Biochemist: The target is a RidA family protein from Actinomycetes, with this sequence: MTVRPIDNGNGLGSYTPAIVADGPFVFVSGQGSIVNGAYQPGSVYDETLLALGHVAELLEQAGSHPGLVLHCRVFLQDIADFIDFDRAYAKFFPEPRPARTTVQAAALPLGVRVEIDCTAAVRARGH

The starting binder is a nanobody, numbered sequentially along its chain rather than by an antibody scheme: EVQLVESGGGVVQPGGSLRLSCVASRITVSSNMMAWYRQTPGNQRDWLATILRSGITLYADSVKGRFTVSRDNAKNTVYLQMNSLRPEDTALYYCRDMSNSYWGQGTLVTVSS

In silico complex, binder last:
């Protein structure tokens, strides 16, 4: 499996502008700061890390890994929280970091402050 | 009541090593996503490392290669081995059960000459 990052120098945060890869792929549904079906409120930093922890657990079950994430979509309840979100995101993902879109949402499930979905490559056997 | 009790903090010189322990009660560490965080005064707690239920480990780039998270299922204990310590590693270190959002009370690590 080959992952090839492409950087145009125009990024505004902790992400790679584009990534080339071949499959297989896993598509992870949006994750938030939710434990046993209940919202776990916290700082945007803490909610981001819990959401990404859920992503990592699903990736592992699929034969993937956070270092194989290609693209994330990030939904913030309040775009003013971008810096705190990005600080957690940047600590979580190794370089090269996934391609990313970040937007403010009108509402998120259970009132979470951050929701993250992603697409990742799945590890080929023997690597 | 769930408890996470950290220990192993202390004063160490730069370049030194420490091993932190987090003993859990009323949860099973191998059945939960367990993590280490640290906090300096006036700042938010900062994520360092996670050990997934499978045993796979994840690290923040700032500690990768220096810190190692592990666990001993028989002792229901999570460890953080910290090597090549620097003054900027001085902090209160917390164990967290991320799956259920329980926190320990923290153990202090001071790196100074």
């Amino acid at each position: 499996m080959t992952v090839r990052p492409i950087d145009n120098g125009n990024g505004l945060g902790s992400y790679t502008p584009a990534i080339v890869a071949d499959g297989p792929f896993v598509f992870v549904s949006g994750q938030g700061s939710i434990v046993n079906g209940a919202y776990q409120p916290g700082s945007v930093y803490d909610e981001t890390l819990l959401a990404l922890g859920h992503v990592a657990e699903l990736l592992e079950q699929a034969g993937s890994h956070p270092g194989l994430v290609l693209h994330c979509r990030v939904f913030l309840q309040d775009i003013a929280d971008f810096i705190d979100f990005d600080r957690a995101y940047a600590k979580f993902f190794p370089e090269p970091r996934p391609a990313r879109t970040t937007v403010q949402a009108a509402a998120l499930p259970l009132g979470v402050r951050v929701e993250i979905d992603c697409t990742a490559a799945v590890r080929a056997r023997g690597h | 009541e769930v408890q996470l009790v950290e220990s192993g903090g202390g004063v160490v010189q730069p370049g030194g090593s420490l091993r932190l322990s987090c003993v859990a009660s009323r949860i099973t560490v191998s059945s939960n996503m367990m993590a280490w965080y640290r906090q300096t005064p006036g700042n938010q707690r900062d994520w360092l490392a996670t050990i997934l239920r499978s045993g796979i480990t994840l690290y923040a780039d700032s500690v990768k290669g220096r810190f190692t998270v592990s666990r001993d299922n028989a002792k229901n204990t999570v460890y953080l081995q910290m090597n090549s310590l620097r003054p900027e590693d001085t902090a209160l270190y917390y164990c967290r059960d991320m799956s259920n959002s329980y926190w320990g009370q923290g153990t202090l690590v001071t790196v100074s000459s």

Which part of the target are we looking at?

Structural biologist: A mostly helical surface. It includes the target's Tyr45 to Gln61 stretch and its Arg87, Lys91 and Phe92, bordered by loop residues such as Val35, Gln40 and His65. All structures and effects on binding here are computed, not measured. The starting nanobody has no reliable predicted placement, so we begin without contacts to interpret.

Biochemist: The first candidate is Leu52Arg, in the binder's CDR2. Which way does predicted binding move?

Structural biologist: Downward. The arginine variant also lacks a dependable pose, so the contacts cannot explain the drop. The starting design remains the current lead.

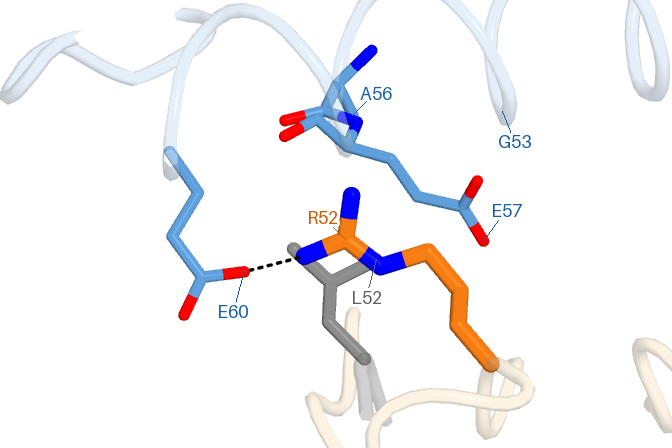
Leu52Arg near target Gly53, Ala56, Glu57 and Glu60, with the old side chain gray, the new one orange and target residues blue. Here and below, any dashes link polar atoms that lie close in one sampled model; some don't hold up in repeat predictions, and the text doesn't count them.

Biochemist: How does Ser54Pro in CDR2 look, together with Ser101Leu in CDR3? Neither serine has a known partner.

Structural biologist: Poor; predicted binding deteriorates, and the placement stays uncertain. Proline restricts the backbone and leucine adds hydrophobic bulk, but I cannot assign the loss to either.

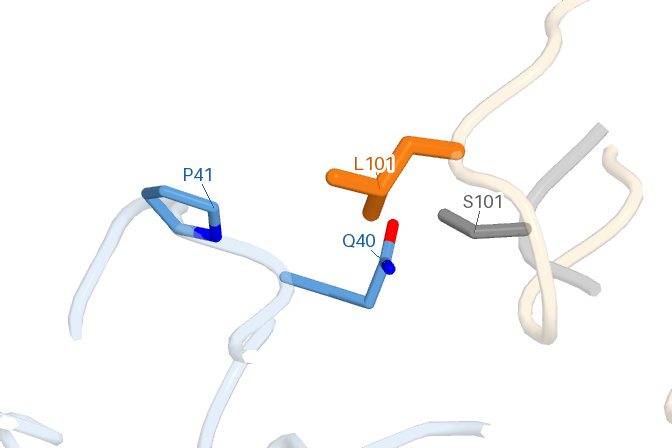
Ser101Leu beside target Gln40 and Pro41.

Biochemist: Weaker or stronger with Met98Val, at another CDR3 position without established contacts?

Structural biologist: Weaker, by prediction. Valine is shorter and less flexible than methionine, though without a trustworthy pose I cannot say whether that matters.

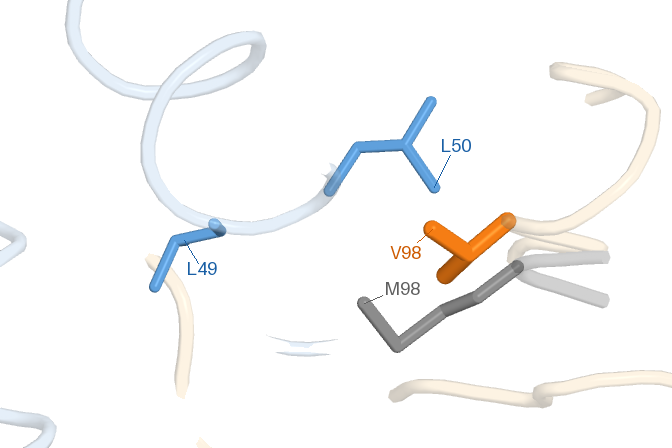
Met98Val with target Leu49 and Leu50.

Biochemist: Next come Leu52Phe in CDR2 and Ser99Gly in CDR3, again with no contacts to go on. What direction does the prediction take?

Structural biologist: Downward. One edit adds an aromatic ring and the other loosens the backbone, yet no convincing complex emerges to explain the result. We keep the starting sequence.

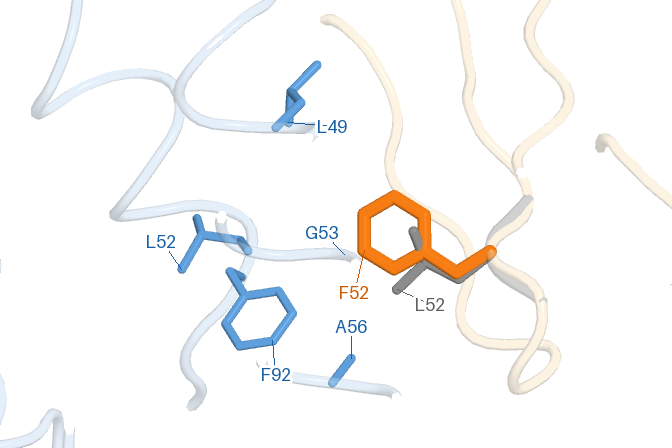
Leu52Phe near target Leu49, Leu52, Gly53, Ala56 and Phe92, with the old binder laid onto the new pose.

Biochemist: How does Ser101Thr look by itself? That CDR3 serine still has no defined partner.

Structural biologist: Promising: predicted binding improves, and a credible pose appears, with Thr101 resting against the target's Gln40. Threonine keeps the hydroxyl and adds a methyl group, which may provide a little packing surface and steady the loop. This becomes the current lead.

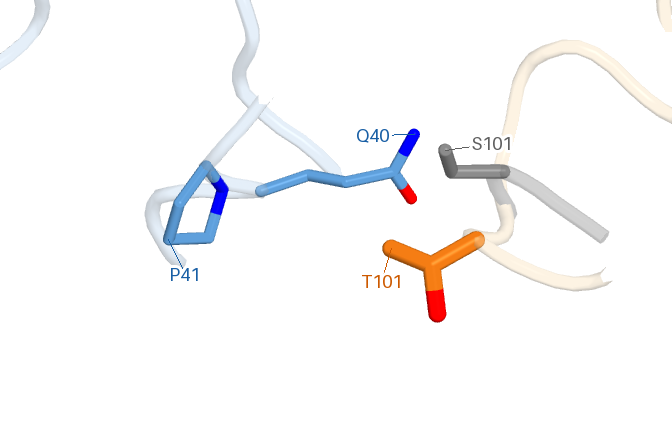
Ser101Thr beside target Gln40 and Pro41, with the old binder laid onto the new pose.

Biochemist: In that lead, CDR3's Ser99 lies against the target's Val35. Weaker or stronger with Ser99Thr?

Structural biologist: Predicted to be weaker, and the pose becomes unreliable again. The substitution that helped at 101 does not transfer here. Perhaps a branched side chain suits this part of the loop less well, so Ser99 stays.

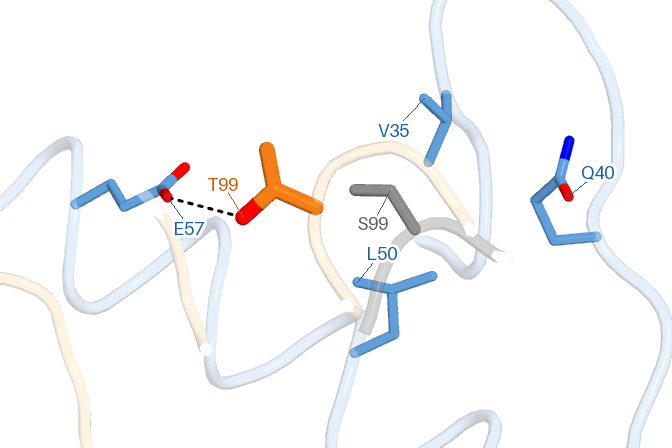
Ser99Thr among target Val35, Gln40, Leu50 and Glu57.

Biochemist: Ser54 in CDR2 only grazes the target's Glu60. Which way does Ser54Arg send binding?

Structural biologist: Upward, in the prediction. Arg54 packs against both Glu60 and Gln61 of the target. Its long side chain probably reaches surface that serine cannot, and a positive charge suits this acidic stretch, although no salt bridge is seen from it. The current lead now carries Arg54 and Thr101.

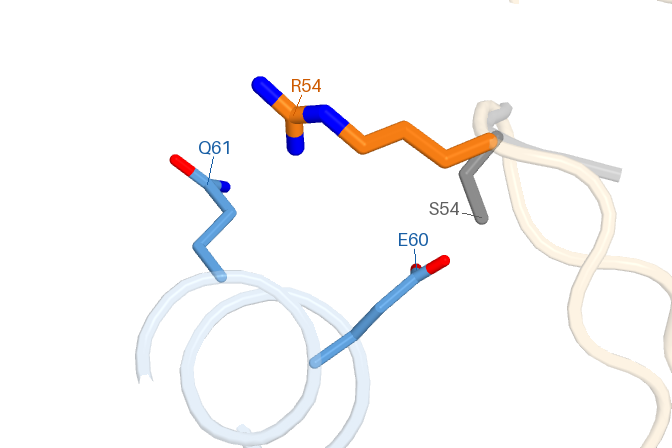
Ser54Arg with target Glu60 and Gln61.

Biochemist: How does Thr101Gln look, given that the threonine sits against the target's Gln40?

Structural biologist: Very poor; predicted binding deteriorates sharply. Gln101 still touches Gln40, and the binder's Arg54 even gains a salt bridge to Glu60. However, its Met98 loses a backbone hydrogen bond to Gln40, Ser99 leaves Val35, and Arg53 stops packing against Glu57. The longer side chain seems to unsettle CDR3, at a cost the new ion pair does not repay.

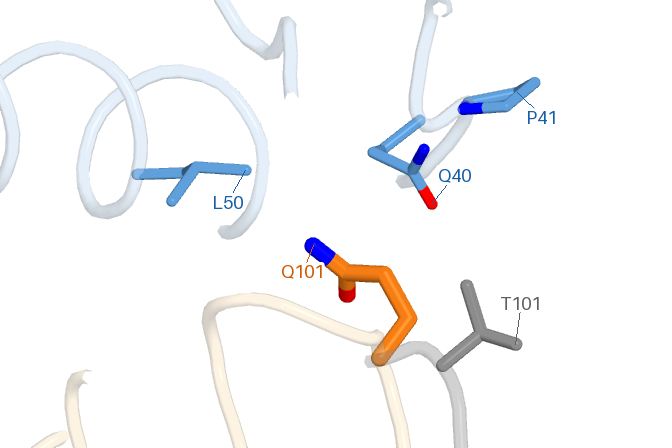
Thr101Gln near target Gln40, Pro41 and Leu50.

Biochemist: In the CDR2 region, Gly55 just brushes the target's Glu60, and Tyr59 its Lys91. Weaker or stronger with Gly55Lys plus Tyr59Val?

Structural biologist: Much weaker by prediction, with no dependable placement left. Those faint contacts hardly explain it. Glycine may permit a turn that lysine resists, but the two edits cannot be separated.

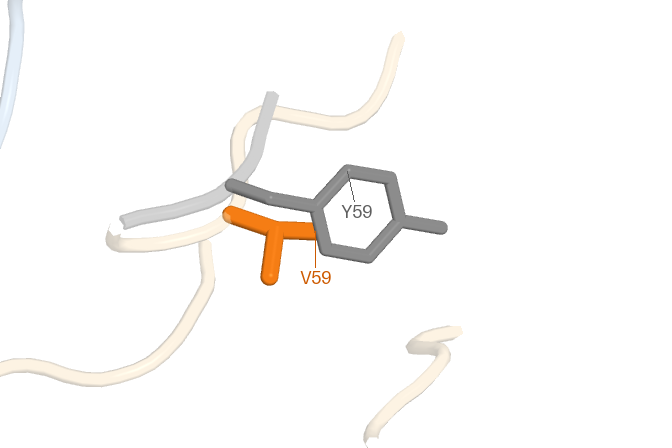
Tyr59Val, with no target residue close enough to be drawn.

Biochemist: In CDR3, Arg96 forms a salt bridge with the target's Asp46, while Ser99 meets Val35. What direction do Arg96Asn and Ser99Met give together?

Structural biologist: Steeply downward for predicted binding, and the pose is no longer credible. Asparagine has neither the charge nor the reach for that salt bridge, and methionine may crowd position 99. Either could be responsible, and neither is kept.

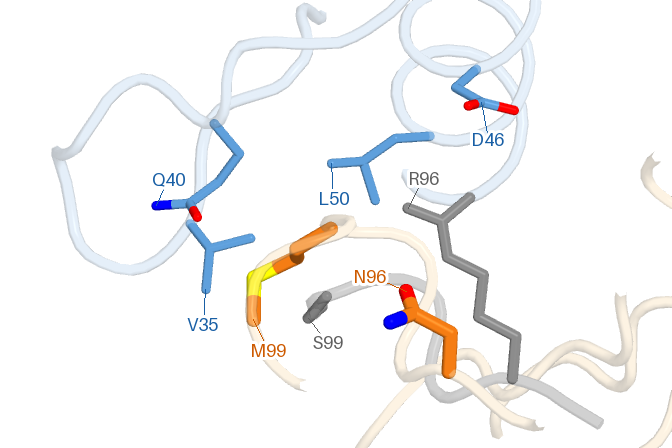
Ser99Met and Arg96Asn with target Val35, Gln40, Asp46 and Leu50.

Biochemist: Ser99Thr comes up again, now with Arg54 in the binder and the serine still against the target's Val35. How does it look?

Structural biologist: Poor; predicted binding deteriorates again. This time the pose holds and Thr99 keeps the Val35 contact, so its contacts don't explain the loss. Still, serine is preferred over threonine in both backgrounds.

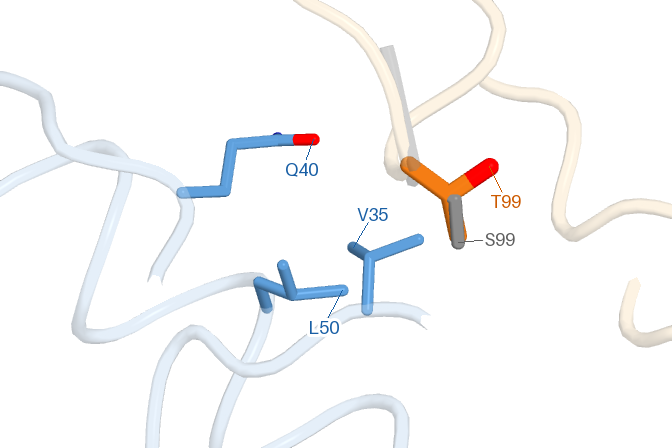
Ser99Thr near target Val35, Gln40 and Leu50.

Biochemist: The binder's Leu52 now rests on the target's Ala56 and Glu57. Weaker or stronger with Leu52Ser?

Structural biologist: Far weaker in the prediction, which no longer settles on a pose. Leucine can cover alanine's methyl group and the hydrocarbon part of glutamate, whereas serine is small and polar. Since arginine also fared worse, as did phenylalanine in a paired edit, I infer a preference for a medium-sized aliphatic side chain.

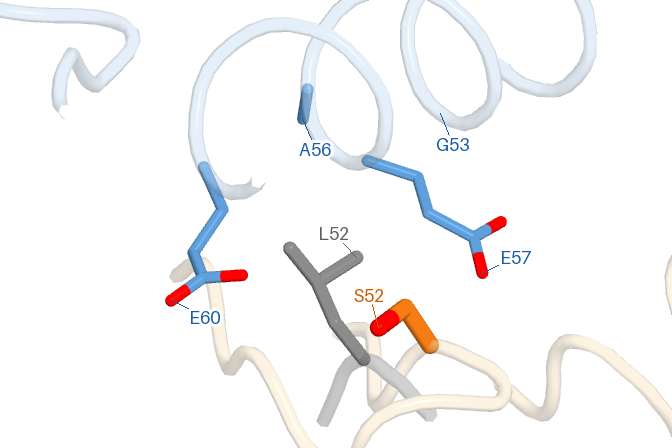
Leu52Ser with target Gly53, Ala56, Glu57 and Glu60.

Biochemist: Met98 packs against the target's Leu49 and Leu50 and hydrogen-bonds through its backbone to Gln40, which Thr101 also touches. Which way do we go with Met98Asn and Thr101Ser?

Structural biologist: Sharply downward in predicted binding, with the placement now uncertain. Asparagine puts a polar amide where methionine met two leucines, and serine undoes the earlier gain at 101. Both plausibly contribute, in unknown shares.

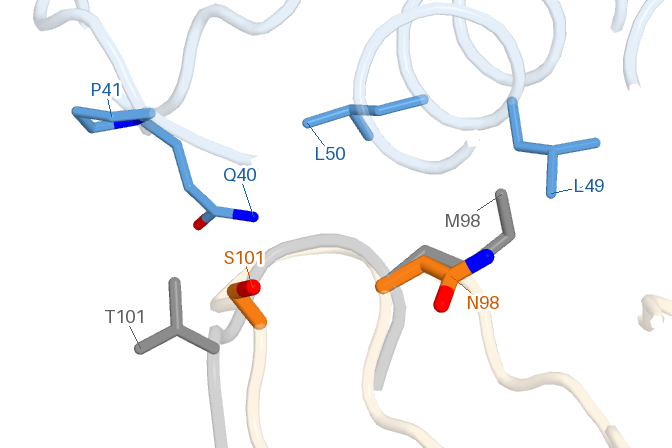
Met98Asn and Thr101Ser near target Gln40, Pro41, Leu49 and Leu50, with the variant laid onto the earlier design's pose.

Biochemist: Ile56 in CDR2 leans on the target's Glu60. How does Ile56Gln look?

Structural biologist: Very poor; predicted binding falls a long way, and no reliable pose survives. A polar side chain might seem natural beside glutamate, but isoleucine probably offers nonpolar packing that glutamine cannot reproduce. The current lead is unchanged.

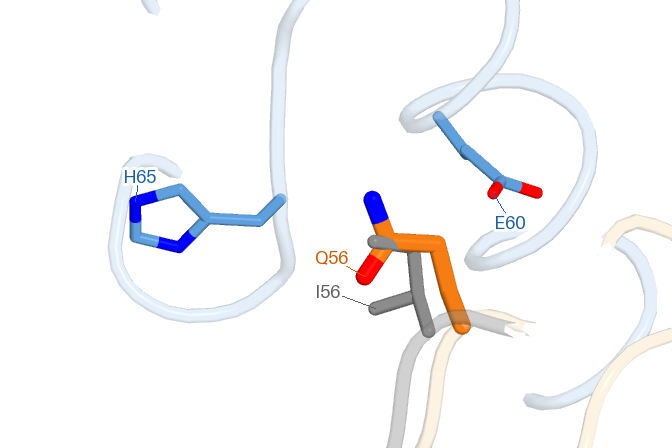
Ile56Gln beside target Glu60 and His65.

Biochemist: Take that same Ile56, against Glu60, and Tyr59, with its glancing contact to the target's Lys91. Weaker or stronger with Ile56Leu plus Tyr59Glu?

Structural biologist: Stronger, as predicted. Leu56 packs against the target's Glu60 and His65, and its backbone hydrogen-bonds to Glu60. Leucine stays hydrophobic but branches farther from the backbone, which may improve the fit. Glu59 has no consistent target contact, though that does not prove it idle, since neither edit appears alone. Both join the current lead.

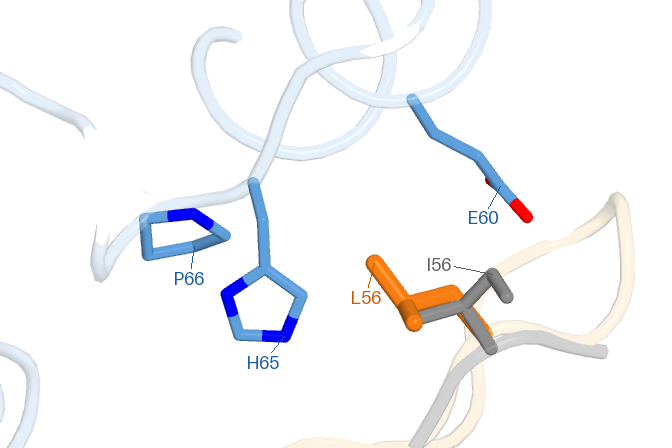
Ile56Leu with target Glu60, His65 and Pro66.

Biochemist: Met33 in CDR1 lies over the target's Gly53 and Glu57, and Asn100 in CDR3 makes a backbone hydrogen bond to Gln40. What direction follows from Met33Tyr with Asn100Thr?

Structural biologist: Strongly downward for predicted binding, and the nanobody shifts. Tyr33 packs against the target's Val35, Leu50, His54 and Glu57, hydrogen-bonding to the latter two, while Thr100 has no lasting contact. CDR2 gains contacts with Leu49, Gly53 and Glu57.

The binder's framework loses out, however: Tyr37 leaves the target's Leu49, and the hydrogen bonds from Gln44 to Arg87 and from binder Asp46 to Tyr45 disappear. The ring may be too bulky for the previous pose, although Asn100Thr could also be responsible. A well-connected new residue does not guarantee a better interface.

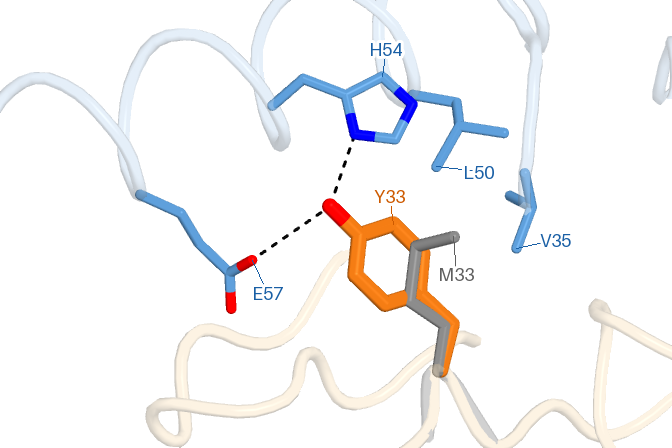
Met33Tyr among target Val35, Leu50, His54 and Glu57, with the old binder laid onto the new pose.

Biochemist: How do Arg96Tyr and Ser99Pro look together? The arginine still pairs with the target's Asp46, and the serine touches Val35.

Structural biologist: Very poor; predicted binding deteriorates greatly and the pose becomes doubtful. Tyrosine cannot make the salt bridge, and proline constrains CDR3. Both candidates that replace Arg96 also change Ser99, so the arginine's own contribution remains an inference.

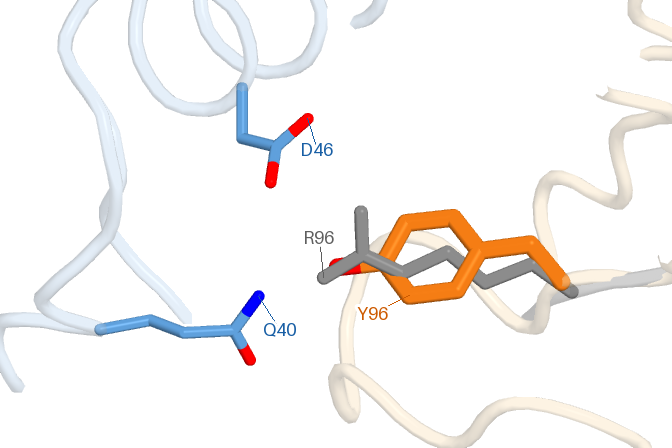
Arg96Tyr near target Gln40 and Asp46, with the variant laid onto the earlier design's pose.

Biochemist: Which design comes out best overall?

Structural biologist: The one carrying Ser54Arg, Ile56Leu, Tyr59Glu and Ser101Thr. Its predicted binding is far better than the starting design's, though the modelled interface is only moderately confident. Its sequence is: EVQLVESGGGVVQPGGSLRLSCVASRITVSSNMMAWYRQTPGNQRDWLATILRRGLTLEADSVKGRFTVSRDNAKNTVYLQMNSLRPEDTALYYCRDMSNTYWGQGTLVTVSS

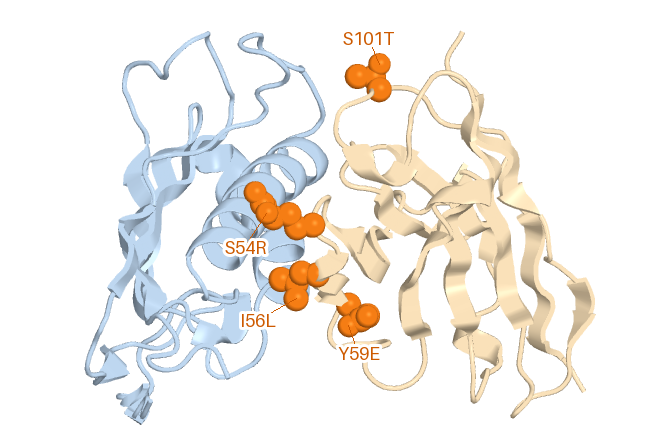
The whole final complex, with the target pale blue, the binder pale orange and side chains that differ from the start as orange spheres.

Biochemist: So what does this target want from a binder?

Structural biologist: The predictions favor a CDR2 that combines aliphatic packing with long, basic side chains. The binder's Leu52 covers target Ala56 and Glu57, Leu56 meets Glu60 and His65, and Leu58 meets Pro66 and Phe92. Arg53 forms a salt bridge with Glu57, and Arg54 lies along Glu60 and Gln61. In CDR1, Met33 covers Gly53 and Glu57.

In CDR3, they favor a positive charge at 96 facing the target's Asp46, methionine at 98 against Leu49 and Leu50, a small serine at 99 beside Val35, and a compact threonine at 101 against Gln40. The backbone at 98 and 100 also hydrogen-bonds to Gln40.

The framework contributes too, although no edit probes those contacts directly. The binder's Trp47 packs against target Tyr45, Leu49, Lys91 and Phe92, Tyr37 meets Leu49, and its own Asp46 forms salt bridges with Arg87 and Lys91.

The predictions argue against polar replacements at 52 and 56, branching at 99, a longer side chain at 101, and new local contacts that come at the expense of the CDR3 or framework grip.